# Designing a minibinder for a Chloroflexota acyltransferase domain protein

The target is a phospholipid/glycerol acyltransferase domain-containing protein from Chloroflexota.

Target sequence: MLEALLYNFSKPVIKTYTGTMLNMDIRRYSPLPDGAKIIVANHPSTTDPFYVAAMVNHQAFILINEKLFKVPVFGKYLRRSGHIPVVPGNGKAAMDEALQRLANNETIVIFPEGNLSPREGGFGDPRTGAARLALLSGAPVIPVGIHLLRGRVRSIITHIEGKEEEGRWYFHGPYYMTVGLPIPFHGNVDDHNHVRQISKIIMSHIRELAFQSEDRHLQGPFMSPLKAFF

Starting binder sequence: KPEEEMSPEELVEEAQKIVEEAAIFILRLAFKGSKPPNALEELQHAEIFGKLLTKMAEKSREELERIVQEIEEEIEKVKNQ

A model of the two together, with the target as the first chain:
Amino acid sequence: MLEALLYNFSKPVIKTYTGTMLNMDIRRYSPLPDGAKIIVANHPSTTDPFYVAAMVNHQAFILINEKLFKVPVFGKYLRRSGHIPVVPGNGKAAMDEALQRLANNETIVIFPEGNLSPREGGFGDPRTGAARLALLSGAPVIPVGIHLLRGRVRSIITHIEGKEEEGRWYFHGPYYMTVGLPIPFHGNVDDHNHVRQISKIIMSHIRELAFQSEDRHLQGPFMSPLKAFF
Amino acid sequence: KPEEEMSPEELVEEAQKIVEEAAIFILRLAFKGSKPPNALEELQHAEIFGKLLTKMAEKSREELERIVQEIEEEIEKVKNQ
Repeated sequence: MLEALLYNFSKPVIKTYTGTMLNMDIRRYSPLPDGAKIIVANHPSTTDPFYVAAMVNHQAFILINEKLFKVPVFGKYLRRSGHIPVVPGNGKAAMDEALQRLANNETIVIFPEGNLSPREGGFGDPRTGAARLALLSGAPVIPVGIHLLRGRVRSIITHIEGKEEEGRWYFHGPYYMTVGLPIPFHGNVDDHNHVRQISKIIMSHIRELAFQSEDRHLQGPFMSPLKAFF
Repeated sequence: KPEEEMSPEELVEEAQKIVEEAAIFILRLAFKGSKPPNALEELQHAEIFGKLLTKMAEKSREELERIVQEIEEEIEKVKNQ
């Protein structure tokens, strides 16, 4: 399958890039579990899906706004890699495809904010997609908190189908991730209050981990050799 | 050409091409602010750097051996589909 070849060939390229250009720093509370799992993260940049994929040691399939699939050259890579386009206002096809992947013991990546995180910092309100996937699949949710330097985010305008689309690209580090423990969720997906509560819990874990990632950045540049011994 | 009609060698070549083109495209975006005197030099720099980055990723002896083994395993899976 071309999906598997693209993953295996792109993996060393992405790992080299993240190690050299981003100086990517990953802290893990535990190894990722085997089998089906749902990775969730905050979304400060358009480029986050690649960097989350680099953190995962197995092939993962990412829910991505369909417009990114229309970017020249890059869209072909996304489609052929098997990533999942999300149509704004019609998420059913993307959810069905994600559930199929989870049923095959594959890994899904989804960004609960549904859009990029606020430009000035902080976090957007979570959408329910991650909670719905967790309840319908029974797969654990693994929260990831991302910190990057907002001043290094580049706004790049592309023309897609005659419309200007802004991407917020992050090409040069540092880039920090904190990967939390797997969280199981249970309940009735038709209980809308429960689904919203789960979505808020997921987002609270992401926020806490993102603050831990930020804390490592604030401490890292000023770490002395003596602190390294203690 | 449909995936189902490709030989294992054609699938590997297609995967390499897709990844290389995507890497070059992304690097052109990354270097857009570091402008040479003309657009041709900018395209040449991004293309050369993308090819070098791809080759650097392939040059670790242990990583190269692992990549070859993974590709061979995936080719075998394709043959059995």

Every structure and effect described here is a computed prediction, plausible but not verified by measurement.

## The first helix and its hydrophobic partners

It would seem that L11→K with I67→V leaves predicted affinity about where it was. Binder position 11, in the first helix, only grazes target L2 and L5 as either leucine or lysine, which may be why a charge is tolerated. In the third helix, V67 comes just within reach of target A4 and N8. The starting binder remains the best design so far.

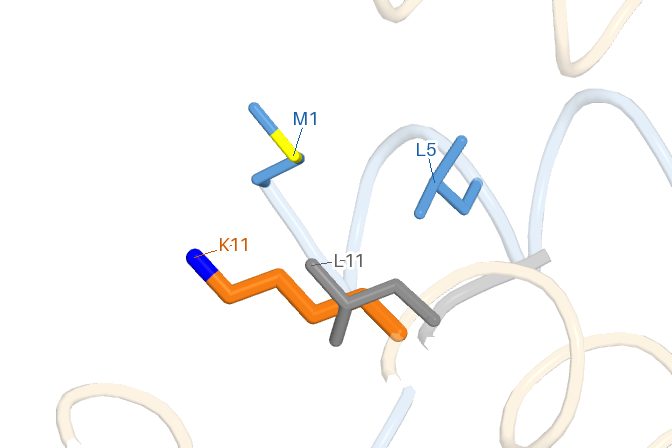
L11→K beside target M1 and L5, with the old side chain gray, the new one orange and the target's residues blue. Here and below, any dashes link polar atoms that lie close in one sampled model; the discussion ignores those that don't recur across predictions.

If E3→Y and Q16→P go ahead, the unchanged design is expected to be the better binder. Its E3, in the opening loop, hydrogen-bonds to the backbone of target L2, and its Q16 rests against target F9. The variant cannot be placed reliably on the target and is dropped. Proline lacks the backbone NH that a helix needs, so it may disturb the first helix, though losing E3 could also matter.

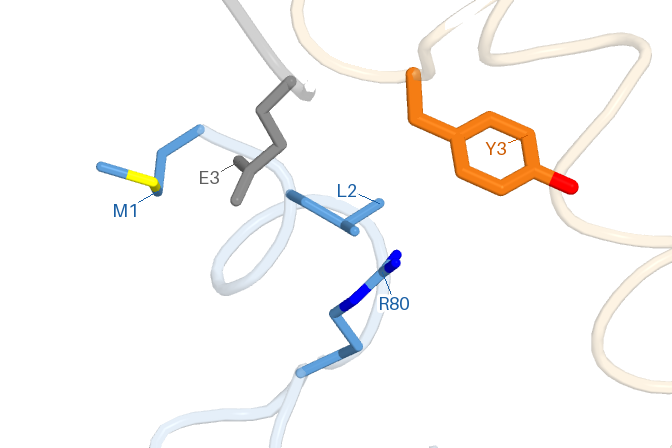
E3→Y near target M1, L2 and R80, with the two designs superimposed.

A15→Y, I71→V and E74→M together: a probable impairment of modelled binding. Binder A15 sits against target L5 and L6, while I71 and E74, in the third helix, make no lasting contact. The variant's position on the target is uncertain, but a tyrosine ring may be too large for the space the alanine occupies. None of these replacements is kept.

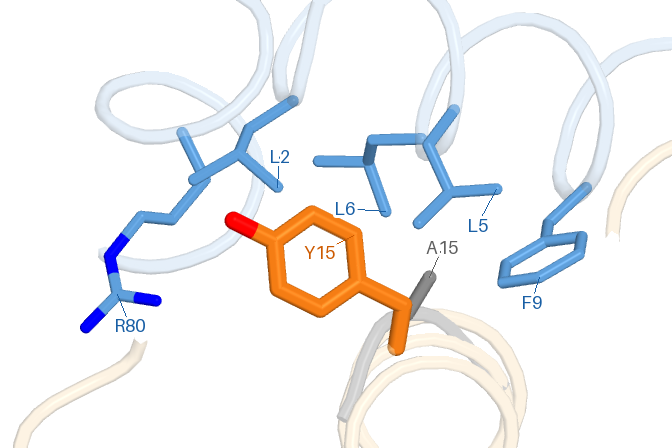
A15→Y among target L2, L5, L6, F9 and R80.

If the binder is given L29→M and E70→Q, it is predicted to bind much as before. Methionine, flexible and nonpolar, preserves the leucine's contacts with target I156, W169 and F171. Its backbone also hydrogen-bonds to target R154, without evident benefit, and binder position 70 stays off the interface. The starting design stands.

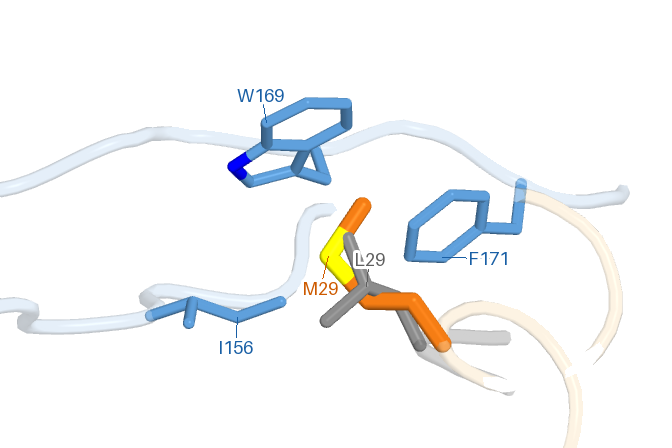
L29→M beside target I156, W169 and F171.

## The second helix and the loop beyond it

It would seem that E58→P, S60→Y and E74→A leave predicted affinity much higher. None of these binder positions holds a contact with the target, before or after: 58 and 60 lie in the loop following the second helix, and 74 in the third helix. The gains appear elsewhere, with binder V19 meeting target L6, binder E42 meeting target H172, and binder I48 meeting target T20.

Proline restricts a loop and alanine favors a helix, so the replacements may settle the fold in a way that presents the second helix better. That is an inference, and the credit cannot be divided. All three are carried forward in the new best design so far.

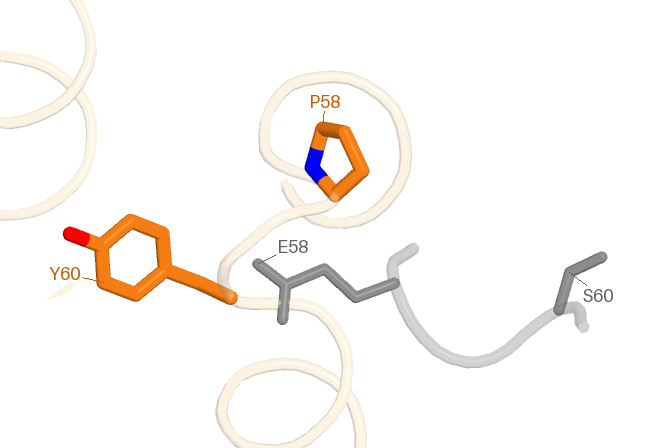
S60→Y and E58→P with the two designs superimposed, and no target residue near enough to draw.

If E42→L and A46→E go ahead, the best design so far is expected to remain the better binder by a wide margin. In the second helix, E42 forms a salt bridge with target R152 and lies against target H172, while A46 touches target M21. Neither new residue holds a contact, and the binder shifts, bringing its third helix against target F9 and P12. Leucine cannot pair with arginine, and glutamate is a poor neighbor for methionine, so either could be responsible. Both are discarded.

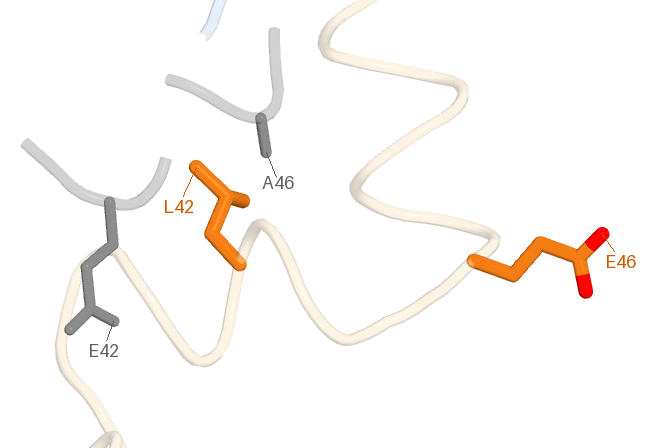
E42→L and A46→E with the two designs superimposed, and no target residue within drawing range.

## Side chains along the helical face

V19→A with F25→Y: probably a wash for predicted binding. Binder V19 touches target L6, F9, S10 and Y77, of which alanine retains only F9. Tyrosine keeps an aromatic ring against target V71, V73 and F74. New salt bridges from binder E41 and E42 to target R152 and R154, respectively, may offset the lost packing. The variant is not adopted.

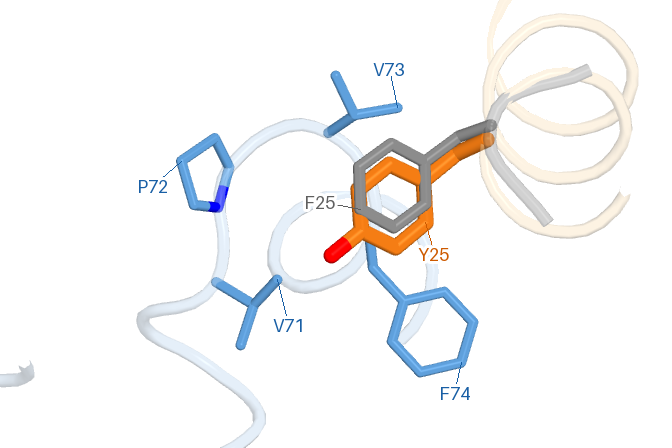
F25→Y beside target V71, P72, V73 and F74.

If the binder is given A15→V, A30→F and F49→Y, it is predicted to bind far worse. Each replacement enlarges a side chain already in contact: A15 with target L5, L6 and F9, A30 with target F171, and F49 with target T16, Y17 and M21. No dependable arrangement of the complex emerges, so crowding is only a guess, though it agrees with the earlier tyrosine at position 15. The best design so far is unchanged.

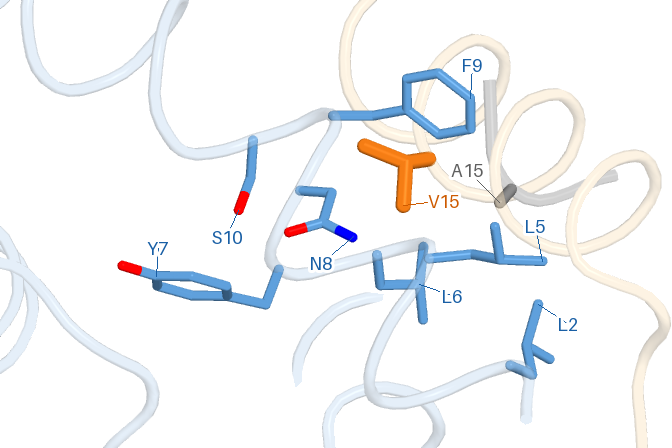
A15→V near target L5, L6, F9 and their neighbors, with the two designs superimposed.

It would seem that Q16→E, G33→D and H45→F leave modelled affinity much lower. Binder E16 still meets target F9, but now sets a charge beside a nonpolar ring, and D33 loses the glycine's faint contact with target R154. F45 reaches target T20 and M21 but cannot make the histidine's hydrogen bond to the T20 backbone. Binder F49 also parts from target T16. Any of these could contribute, and the variant is set aside.

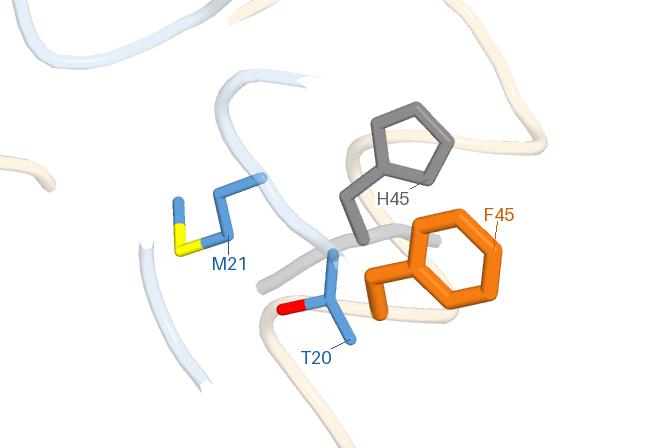
H45→F next to target T20 and M21.

If F25→N, L29→I and H45→L go ahead, the best design so far is predicted to stay far ahead, so it is retained. Small, polar N25 only skims target P72 and V73, where the ring covered target V71, V73 and F74. Isoleucine, branched closer to the backbone than leucine, keeps target F171 but loses I156 and W169. L45 gives up the hydrogen bond to target T20. Reduced hydrophobic burial is a plausible cause, though it cannot be separated from the lost bond.

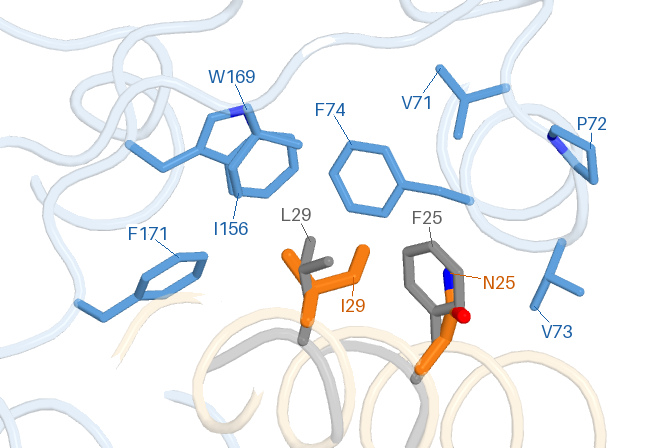
L29→I and F25→N with target V71, P72, V73, F74, I156, W169 and F171.

Q16→Y with I18→F: a probable large impairment of computed binding. Tyrosine stays against target F9. Binder I18, however, fits among target L6, K76, Y77 and R80, and phenylalanine keeps only L6 and K76. The salt bridge from binder E14 to target K76 also disappears. A broad, rigid ring may suit this niche less well than a compact aliphatic group. Neither replacement is kept.

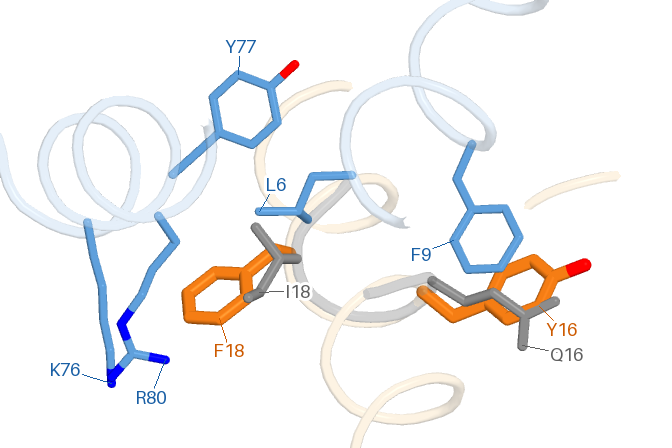
I18→F and Q16→Y among target L6, F9, K76, Y77 and R80.

If the binder is given V19→L, A23→F and E42→Q, it is expected to bind much more weakly. L19 keeps the valine's partners except target L6, and F23 lies against target S10 and V13, where alanine only brushed V13. Binder M56 loses target P12. Meanwhile, neutral Q42 forfeits the salt bridge to target R152 and the contact with target H172. The missing charge and the extra bulk on the first helix are both candidate causes, and the variant is dropped.

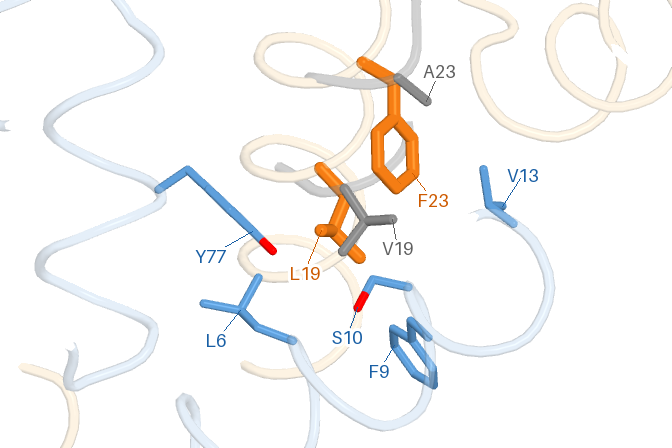
V19→L and A23→F facing target L6, F9, S10, V13 and Y77.

## Around target T20, R152, R154 and H172

It would seem that E42→T with A46→Y leaves predicted affinity essentially unchanged. T42 trades the salt bridge for a hydrogen bond to target H172, and binder E41 takes over the pairing with target R152. Y46 keeps the contact with target M21 and hydrogen-bonds to target R154. Glutamate at 42 therefore appears dispensable when other polar contacts fill in. The best design so far stays as it is.

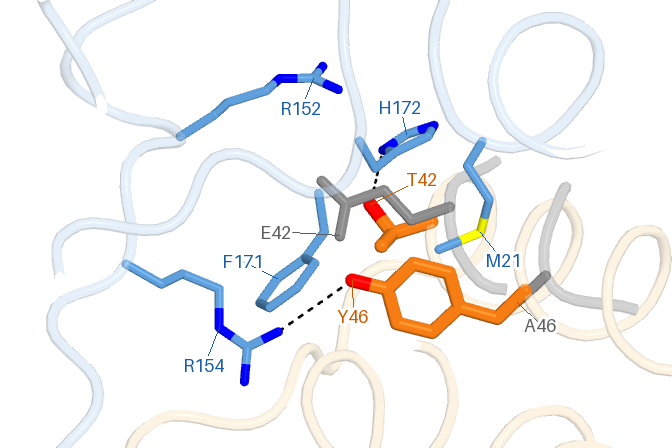
A46→Y and E42→T with target M21, R152, R154, F171 and H172.

If H45→N and M56→H go ahead, the best design so far is expected to be matched, and it keeps its place. N45 touches target T20 and M21 without the backbone hydrogen bond, and H56 lets go of target P12 and V13. Binder E41 and E42 gain salt bridges to target R152 and R154, which may compensate. Losing the bond to target T20 is thus unlikely to be the whole explanation for the earlier variants at position 45.

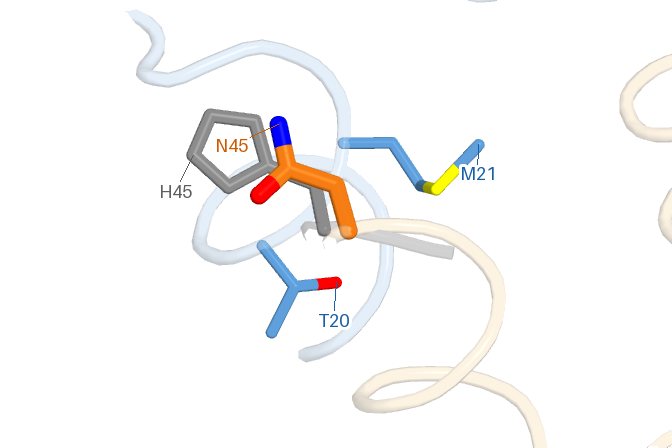
H45→N next to target T20 and M21.

A39→D with A57→F: a probable improvement in predicted binding. These alanines sit in the loops at either end of the second helix, and neither engages the target. D39 now forms a salt bridge with target R152, and F57 settles against target V13, pairing acid with base at one end and nonpolar groups at the other. Binder E41 and H45 also reach target H172, the histidine through a hydrogen bond, although binder I48 leaves target T20. The helix may be better anchored, but neither replacement is tested alone. Both join the new best design so far.

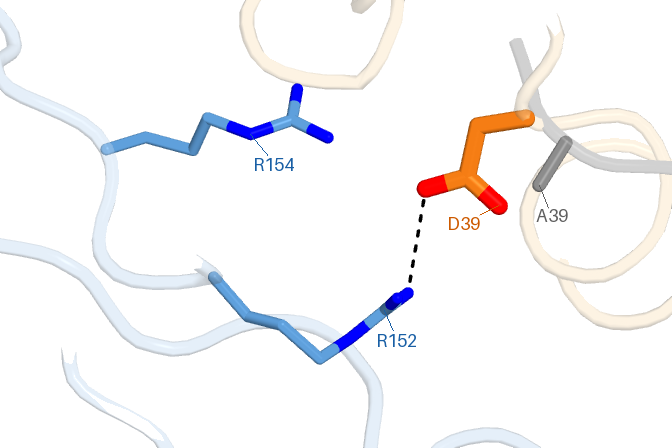
A39→D beside target R152 and R154.

If the binder is given V12→E and A30→Q, it is predicted to bind no differently. E12 keeps target L5 but loses target F9. Q30 stays against target F171 and adds a backbone hydrogen bond to target R154, so this position can accept something larger than alanine. Binder E42 loses its bridge to target R152, perhaps cushioned by binder D39. The replacements are not carried forward.

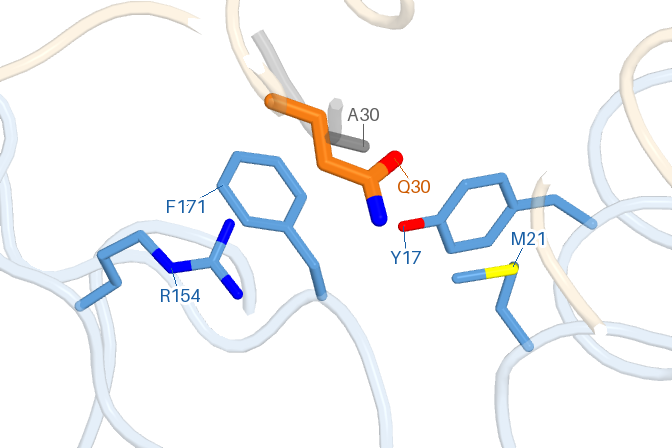
A30→Q among target Y17, M21, R154 and F171.

It would seem that E41→F with F57→Y leaves modelled affinity lower. Binder position 41 moves from target H172 to target N23, and Y57 makes only glancing contact with target V13. Binder D39 loses its salt bridge to target R152, and binder H45 its hydrogen bond to target H172. Both ends of the second helix appear to loosen, which could explain the decline. The variant is discarded.

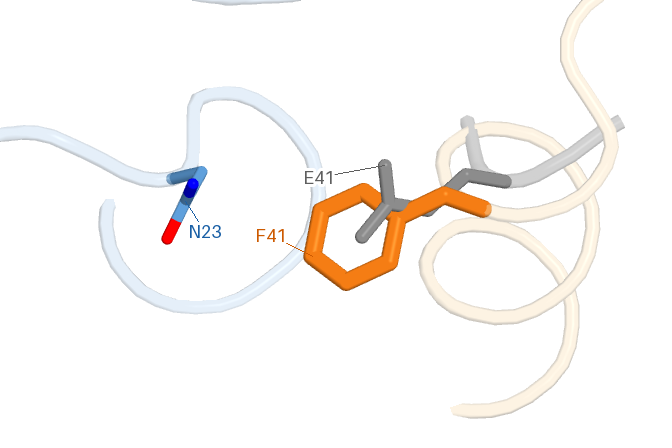
E41→F near target N23, with the two designs superimposed.

If E3→V, Q16→A and H45→P go ahead, the best design so far is expected to remain the better binder. V3 touches target L2 and R80 but loses the hydrogen bond to the L2 backbone, while A16 still meets target F9. P45 loses the hydrogen bonds to target T20 and H172 and may distort the second helix. A new salt bridge from binder E41 to target R152 apparently does not make up the difference, and none of the replacements is kept.

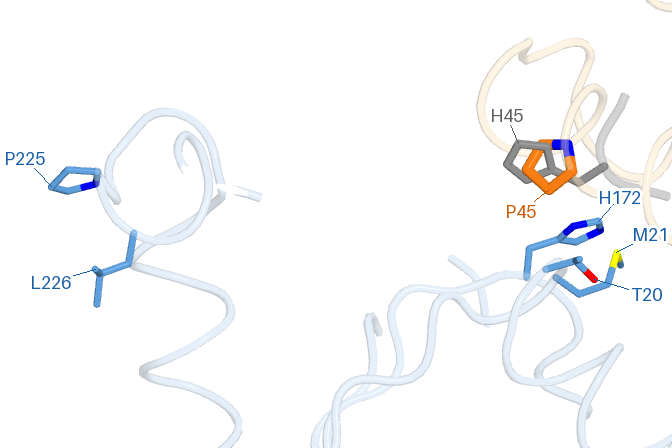
H45→P with target T20, M21, H172, P225 and L226.

## The interface as a whole

The best design overall carries E58→P, S60→Y and E74→A, followed by A39→D and A57→F. It is predicted to bind far better than the starting design, and its interface is modelled with confidence.

Final sequence: KPEEEMSPEELVEEAQKIVEEAAIFILRLAFKGSKPPNDLEELQHAEIFGKLLTKMFPKYREELERIVQEIEEAIEKVKNQ

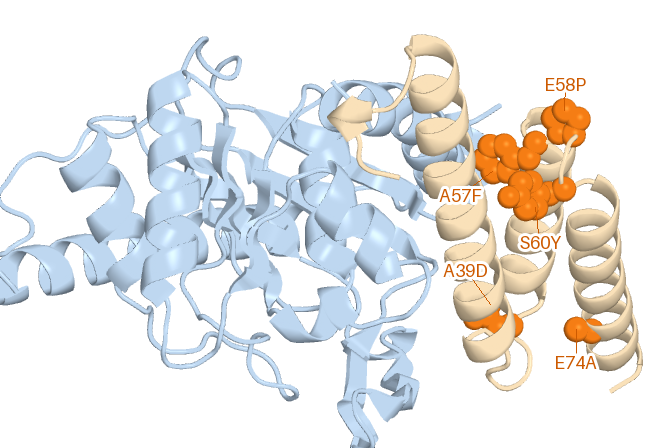
The whole final complex, with the target pale blue, the binder pale orange and the side chains that differ from the start as orange spheres.

The predictions favor a first helix with a closely fitted nonpolar face. That means a small residue at binder position 15 against target L5, L6 and F9, and a compact aliphatic one at 18 against target L6 and Y77. Further along, they favor an aromatic ring at 25 against target V71, V73 and F74, and leucine or methionine at 29 against target I156 and W169. Binder E14, paired with target K76 and R80, and binder I26, against target F74 and W169, also belong to this face but are never varied.

Around the second helix, the predictions favor acidic or hydrogen-bonding side chains at binder positions 39, 41 and 42, facing target R152, R154 and H172, and a polar residue such as histidine or asparagine at 45. Phenylalanines at binder positions 49 and 57 suit the target surface running from V13 to M21. Binder P58, Y60 and A74 are favored as a set, although they lie off the interface.

Every variant combines replacements, so the cautions about single positions are inferences. The predictions disfavor proline within either binding helix, added bulk at binder positions 15 and 18, loss of the ring at 25, a negative charge at 46, and hydrophobic side chains in place of the polar ones at 41, 42 and 45.